Biochemist: The target is a rhodanese-like domain-containing protein from an unclassified Campylobacter, possibly just one domain of it. The site spans helices and neighbouring loops, and the binder is an 85-residue minibinder.

Target sequence: MPKINFNEIKSIEITKQNAENFEQLIDIRTPYEWNETGVIKGAKLVYFYDNDRVFNPKFLEEILAVVDVNKPVALICRRGVRSLMGAEILASSGLFKEIINLSGGMSKLLFEGYETQEIEKP

Starting binder: DDEFEKFFKGSGKSSDSKKEYKELKIIFEALLRIFRKYPGSEEIIRKLEDIMEKNKNKPGVLRKLITAAIILMEELLEKEEEDDD

Folding the sequences together gives this model.
């Protein structure tokens, strides 16, 4: 049986140079934040808490629907705090092989001048 | 049926509040694990755990505790990582 890595959370600092190197990237900020700044190209969008700061009870389910748990899953938020909490929740589920917390967050990435992709509007 | 119940139940028809509560407790414990790493958090954790112990098998209370823990932890961790001046 392959080893299950229940508690392995890797921290990698996000940079303009590595932002598009994460095959399975989840932006867990609020919908307001996605619209305000745009997102990293290719990112999936699953909020951790909503615009009213109420925890998303479907957080884990929604991530599972858009990733392959046998490949690294990277989480990003604004500054790295929500993504750390989200990563710990994923680790506690026991379902993920490798979880990456992207430290510095979108705040650092935008300061470096990364050109975000606007989310689609109807 | 309620999308919230489906998140915490494997059968899609379950209304077992004990099972829902256990799933939420796993999430809450994951958040507390982060909290415990930081000095100054012990009294807050004790208060949150006391509320949980007085409200066993009440998923609604535990959802509020999860939200509260997230808000409090975000405030704590941002203060340690950032100086606005």
């Amino acid at each position: 049986m392959p080893k299950i890595n229940f508690n392995e959370i890797k921290s990698i600092e996000i940079t303009k140079q590595n932002a598009e190197n994460f095959e399975q990237l989840i932006d867990i900020r609020t919908p307001y934040e996605w619209n305000e700044t745009g997102v990293i190209k290719g990112a999936k969008l699953v909020y951790f808490y909503d615009n009213d700061r109420v925890f998303n009870p479907k957080f884990l389910e929604e991530i599972l629907a858009v990733v392959d748990v046998n490949k690294p899953v990277a989480l990003i938020c604004r500054r790295g705090v929500r993504s750390l909490m989200g990563a710990e929740i994923l680790a506690s589920s026991g379902l993920f092989k490798e979880i990456i917390n992207l430290s510095g967050g979108m705040s650092k990435l935008l300061f470096e001048g990364y050109e975000t992709q606007e989310i689609e509007k109807p | 049926d309620d999308e919230f119940e489906k998140f915490f139940k494997g059968s899609g028809k379950s209304s077992d509040s004990k099972k829902e509560y256990k799933e939420l407790k796993i999430i809450f414990e994951a958040l507390l694990r982060i909290f415990r790493k930081y000095p100054g958090s012990e009294e807050i954790i004790r208060k949150l755990e006391d509320i949980m112990e007085k409200n066993k098998n009440k998923p609604g209370v535990l959802r509020k505790l999860i939200t509260a823990a997230i808000i409090l932890m975000e405030e704590l961790l941002e203060k340690e990582e950032e100086d606005d001046d």

Structural biologist: Binder helices 2 and 4 cover a hydrophobic patch of target F48, Y49, F55, M85 and I89, bordered by charged R53, R82 and E88. All structures and binding changes here come from computation, not the lab. Each round mutates the parent, the best design so far.

Biochemist: Does I34E+E74M make the association less stable?

Structural biologist: Yes, it is predicted to be far less stable. On helix 2, I34 packs against target L84, M85 and E88; glutamate keeps only L84 and brings like charge near E88. On helix 4, methionine gives up E74's hydrogen bond to target Y49 and salt bridges to R53 and R82. The pose shifts, and either mutation could be responsible.

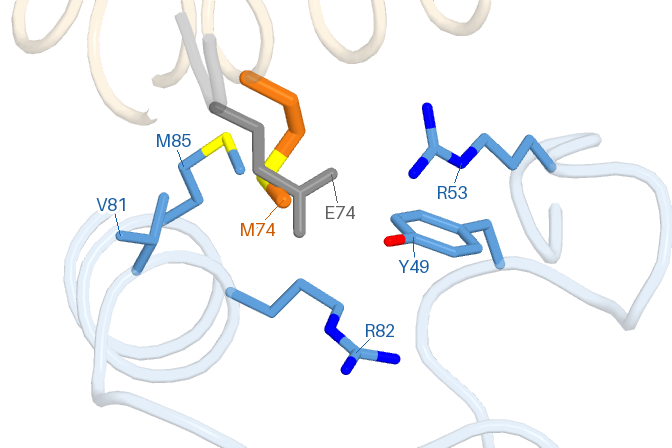
E74M beside target Y49, R53 and R82, with the old side chain gray, the new one orange and target residues blue. In every panel, a dashed line is a polar contact in that particular model; the text counts only contacts that most of the models share.

Biochemist: What is the effect of L31F+I70K on binding?

Structural biologist: Strongly negative in the prediction, with no reliable placement of the binder. The parent's L31 touches target M85 and I89, while I70 nestles among F48, Y49, F55 and M85. Burying lysine there is probably costly, though phenylalanine may also crowd its neighbours.

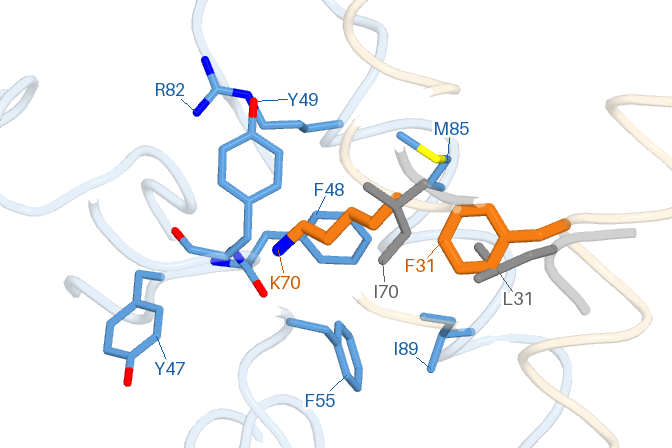
L31F+I70K overlaid on the parent's pose, near target F48, F55 and M85.

Biochemist: Does I34R+I66Y damage the interface?

Structural biologist: Yes, predicted binding suffers badly, and the binder's position becomes uncertain. Both isoleucines make nonpolar contacts, I34 around target M85 and I66 with F55. Larger, more polar replacements may fit poorly.

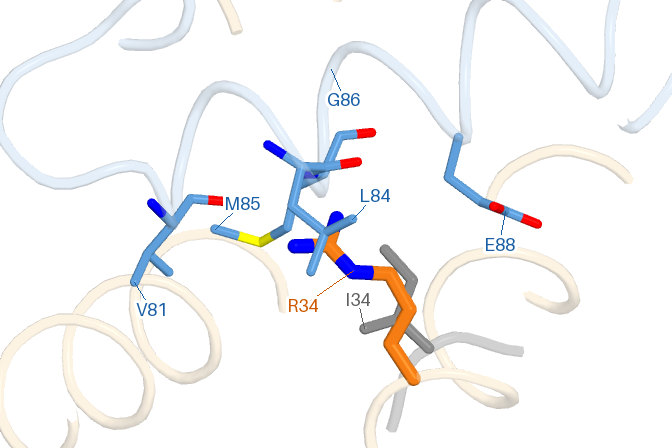
I34R overlaid on the parent's pose, near target L84, M85 and E88.

Biochemist: How would you categorise I70E+E74M?

Structural biologist: Sharply affinity-reducing, as modelled, and no dependable pose emerges. Position 70 would put a charge against the target's aromatic rings, while methionine cannot replace E74's salt bridges.

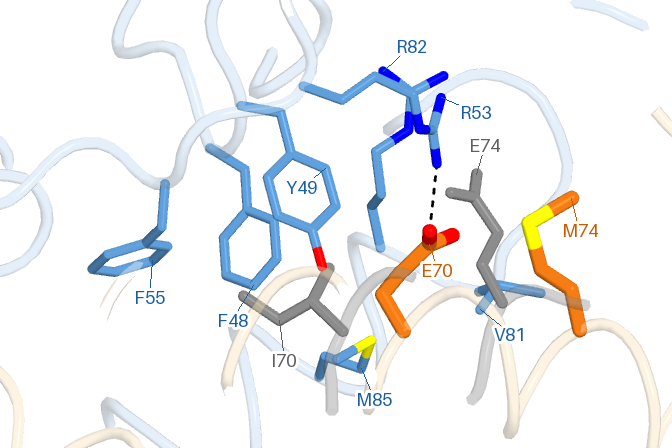
I70E+E74M with target F48, Y49, R53 and F55.

Biochemist: How does I27V+I70L compare with the parent?

Structural biologist: It is expected to underperform by a wide margin. Yet V27, on helix 2, still touches target F55 and I89, and L70 keeps all four of isoleucine's partners. The contacts don't explain the drop.

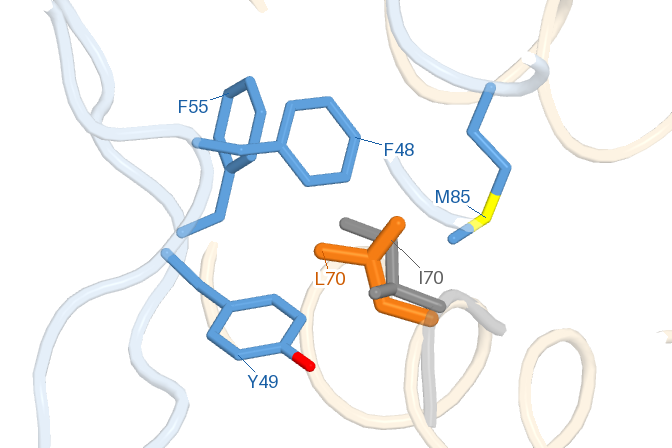
I70L among target F48, Y49, F55 and M85.

Biochemist: Is binding diminished with F7Q+A30K?

Structural biologist: Yes, greatly, in the prediction. Position 7, on helix 1, has no lasting target contact either way. A30 fits against target E88 and I89, whereas lysine lies against S92. The pose moves, breaking the bridges from binder R33 to E88 and binder E74 to R53. Lysine may simply be too long.

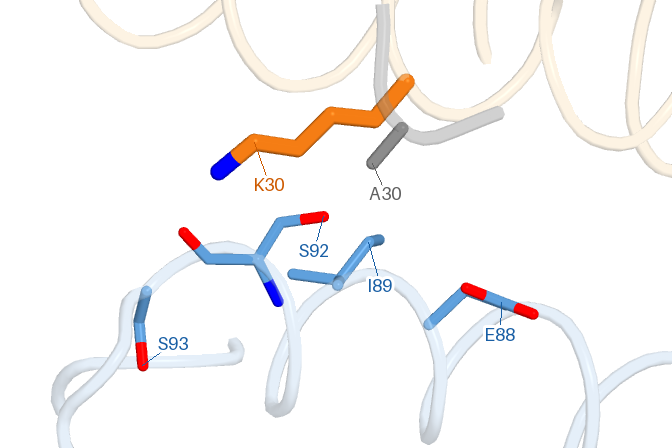
A30K near target E88, I89 and S92.

Biochemist: Does E3D+I66R destabilise the association?

Structural biologist: Yes, severely by the prediction, which finds no convincing pose. Binder E3 lies off the interface, so I suspect the exchange of I66's nonpolar contact with target F55 for a long, charged side chain.

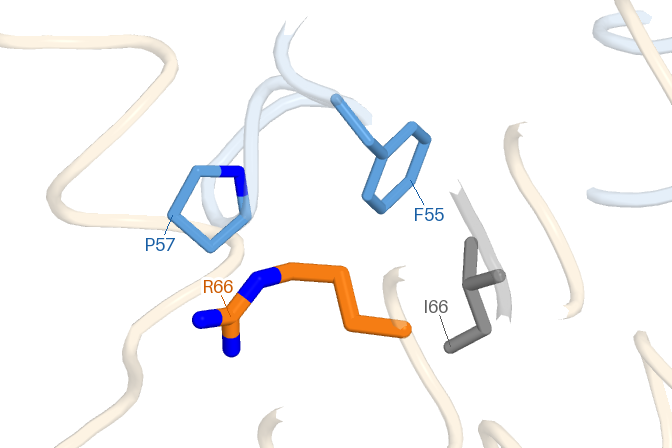
I66R overlaid on the parent's pose, near target F55 and P57.

Biochemist: What does L31M+E78A do to binding?

Structural biologist: Negative, as predicted. Methionine keeps leucine's contacts with target M85 and I89 and adds F48, while alanine loses E78's glancing contact with target R79 and V81. Neither change clearly accounts for the decline.

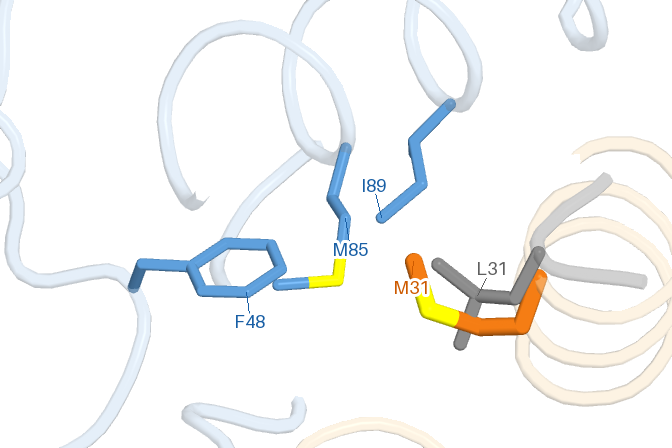
L31M with target F48, M85 and I89.

Biochemist: Would E3H+E74D harm the interface?

Structural biologist: Yes, modelled binding suffers. Position 3 still makes no steady contact. Aspartate keeps the hydrogen bond to target Y49 but loses the bridges to R53 and R82, and the pose shifts. Being one carbon shorter, it probably lacks the reach.

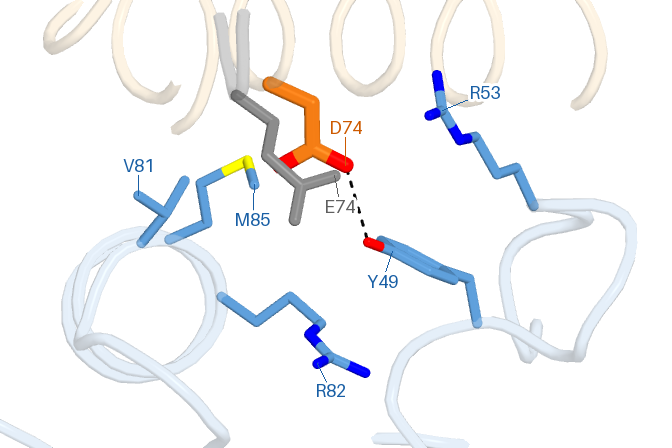
E74D near target Y49, R53 and R82.

Biochemist: Which affinity category fits K9R+T67N?

Structural biologist: Affinity-enhancing, by prediction, so this becomes the parent. Binder loop position 9 stays off the target. On helix 4, T67 only grazes target residues 53 to 55, whereas asparagine hydrogen-bonds to the backbone of R53 and F55 and packs against V54. An amide suits exposed loop backbone, which plausibly explains the gain.

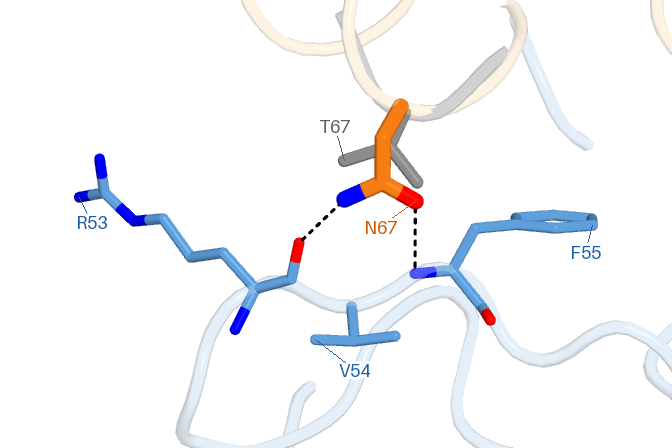
T67N beside target R53, V54 and F55.

Biochemist: How does I70W+E78F measure up?

Structural biologist: It is predicted to fall far short of the parent. Tryptophan trades target F55 for R53, phenylalanine loses E78's contact with V81, and the pose shifts. The space at 70 may not accommodate so large a ring.

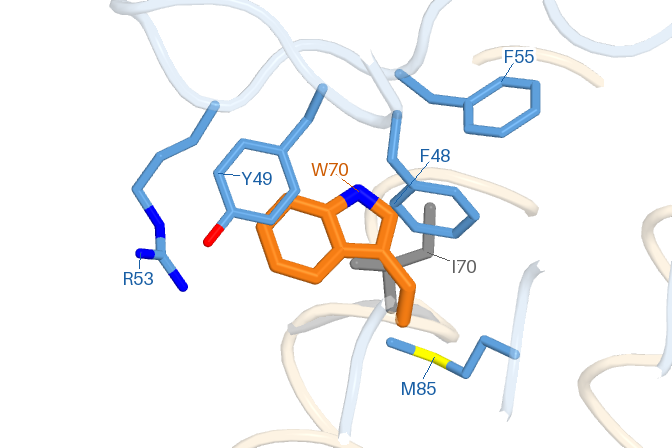
I70W among target F48, Y49, R53 and M85.

Biochemist: Does F4H+E74R diminish binding?

Structural biologist: Yes, computed binding is diminished. Position 4 is outside the interface. Arginine still packs on target Y49 but loses glutamate's hydrogen bond and puts positive charge beside R53, a likely repulsion.

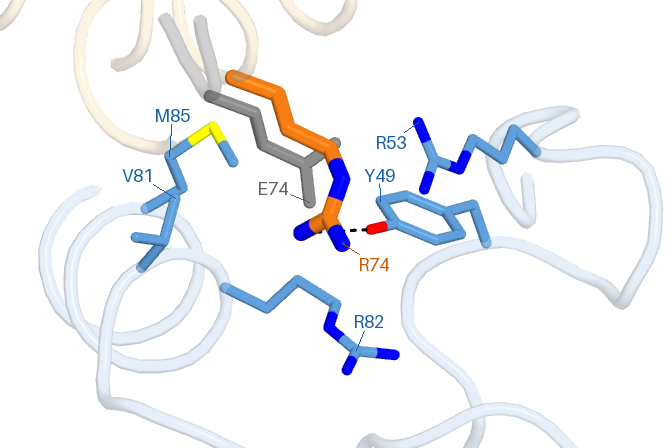
E74R near target Y49, R53 and R82.

Biochemist: Is the association less stable with D2N+M73L?

Structural biologist: No, it is predicted to be more stable, and both mutations carry forward. Position 2 has no steady target contact, and on helix 4 leucine packs against target M85 as methionine does. A less flexible side chain might help, but the contacts offer no clear explanation.

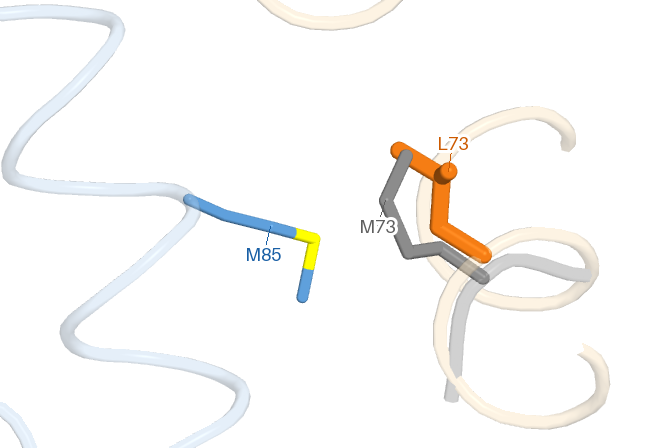
M73L beside target M85.

Biochemist: What effect does R63E+E74P have?

Structural biologist: A strongly negative one on modelled binding. Glutamate loses R63's packing against target P57. Proline gives up E74's bonds to Y49 and R53, only brushes V81 and M85, and may distort helix 4.

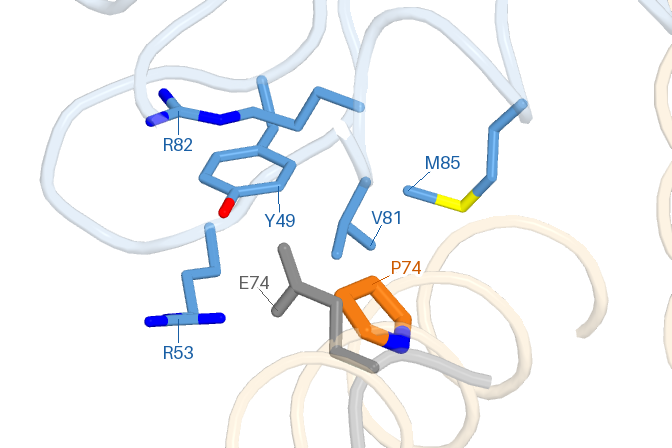
E74P near target Y49, R53, V81 and M85.

Biochemist: Does I27A+A69L hurt the interface?

Structural biologist: No, predicted binding benefits, making this the parent. A27 retains target F55 and I89, and position 69 stays off the target. Binder K19 gains a salt bridge to E61, L24 reaches F55, and I26 meets S93. Alanine may let helix 2 settle closer, though the earlier valine variant shows no benefit and L69 could contribute.

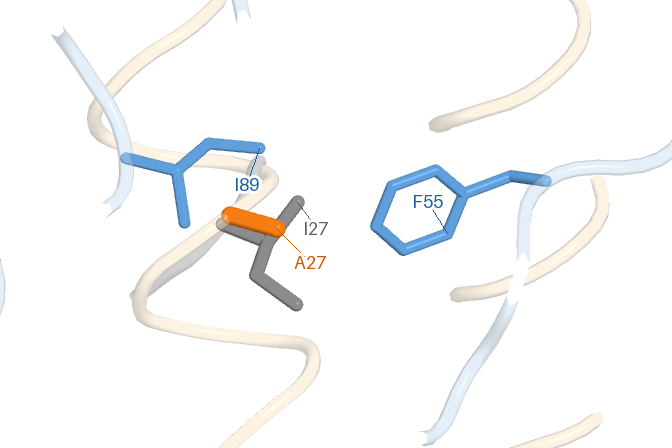
I27A beside target F55 and I89.

Biochemist: Where would you class L31Q+R33K?

Structural biologist: Affinity-neutral in the prediction, so the parent stays. Glutamine keeps leucine's packing against target M85 and adds a hydrogen bond to its backbone. Lysine preserves arginine's salt bridge to target E88, suggesting either positive side chain can serve.

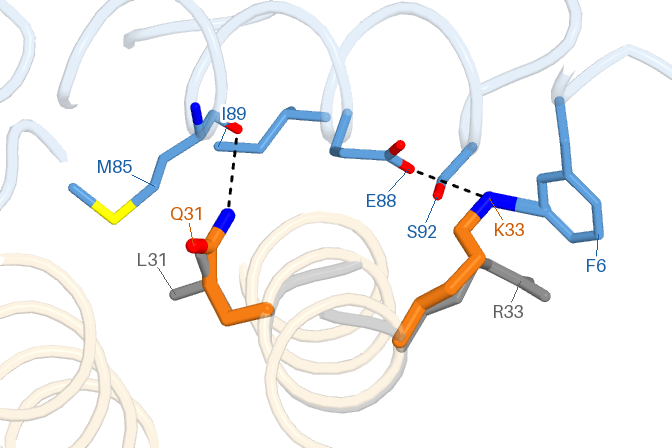
L31Q+R33K near target M85, E88 and I89.

Biochemist: How does A27P+L73F fare against the parent?

Structural biologist: Far worse, as computed. Proline still touches target F55 and I89, and phenylalanine still touches M85. But binder K19 loses its bridge to E61, and L24 leaves F55 and P57. Despite new contacts elsewhere, proline may be bending helix 2, or the larger ring may fit badly.

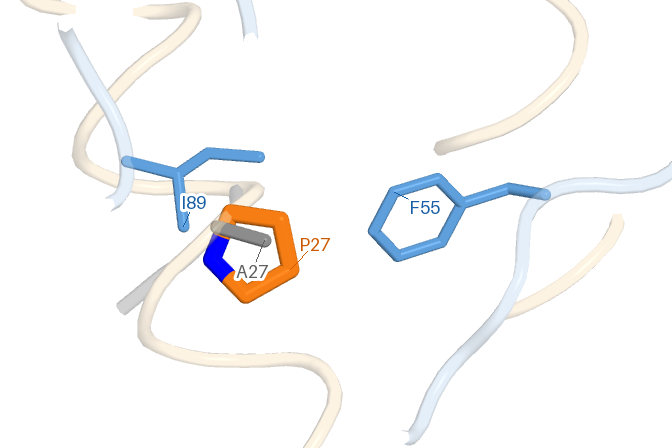
A27P beside target F55 and I89.

Biochemist: Is binding reduced in I26L+L31P?

Structural biologist: Yes, heavily, by prediction. L26 keeps isoleucine's contacts with target S92 and S93, but P31 hardly reaches M85, which leucine packs against. Binder A27 also loses target I89. Proline disrupting helix 2 seems the likelier cause.

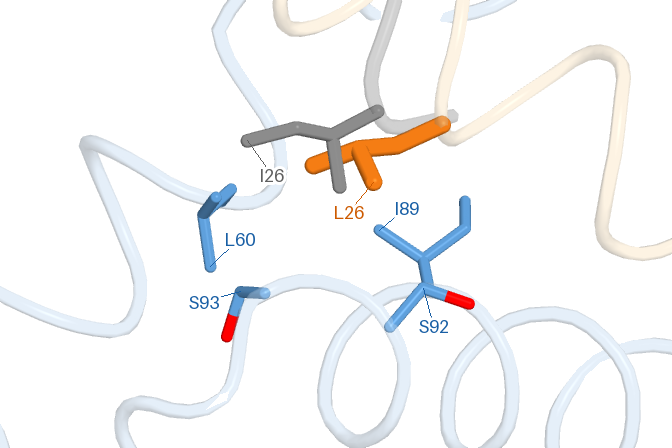
I26L near target I89, S92 and S93.

Biochemist: Does R33A+I34N make the complex less stable?

Structural biologist: Yes, predicted stability falls. Alanine removes R33's salt bridge to target E88. Asparagine hydrogen-bonds to E88 but abandons I34's packing on M85, and that new bond apparently cannot cover both losses.

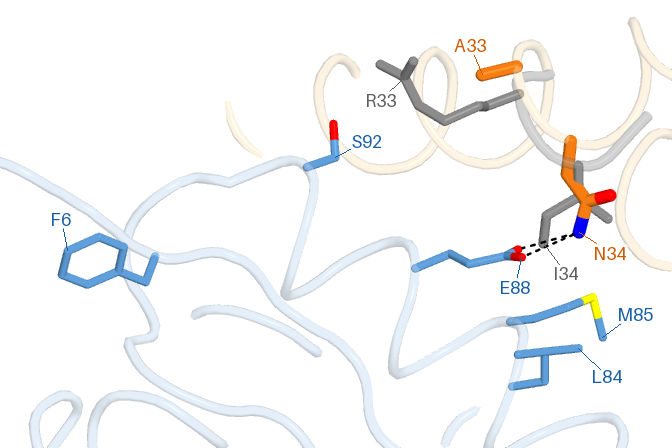
R33A+I34N near target L84, M85 and E88.

Biochemist: Which design is best overall?

Structural biologist: The one carrying D2N+K9R+I27A+T67N+A69L+M73L. It is predicted to bind far better than the start, with a confidently modelled interface.

Final binder: DNEFEKFFRGSGKSSDSKKEYKELKIAFEALLRIFRKYPGSEEIIRKLEDIMEKNKNKPGVLRKLINALIILLEELLEKEEEDDD

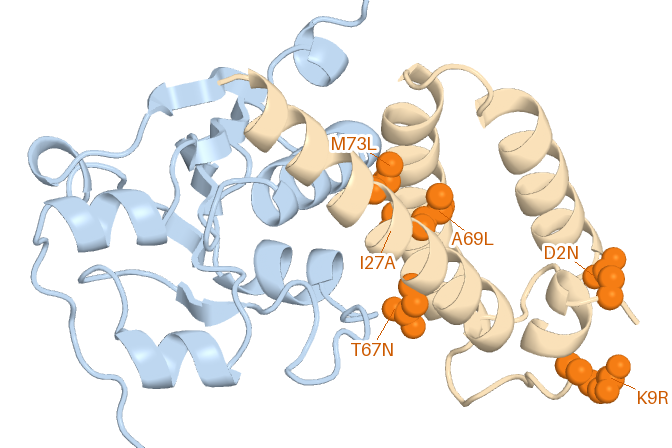
The final complex, with the target pale blue, the binder pale orange and side chains differing from the start as orange spheres.

Biochemist: What does this target want from a binder?

Structural biologist: Since mutations come in pairs, individual preferences are inferences. The predictions favor a compact nonpolar core: binder I70 among target F48, Y49, F55 and M85, I66 on F55, and I34 and L73 on M85. Alanines at 27 and 30 suit the surface around target I89. Binder position 31 accepts leucine or glutamine.

Around that core, they favor binder E74 reaching target Y49 and R53, N67 bonding to the loop backbone, and positive side chains at 33 and 19 facing target E88 and E61. Avoid charges at binder 34, 66 and 70, bulk at 30 and 70, and prolines in the interface helices. Even conservative swaps at 70 and 74 appear only in designs predicted to bind worse.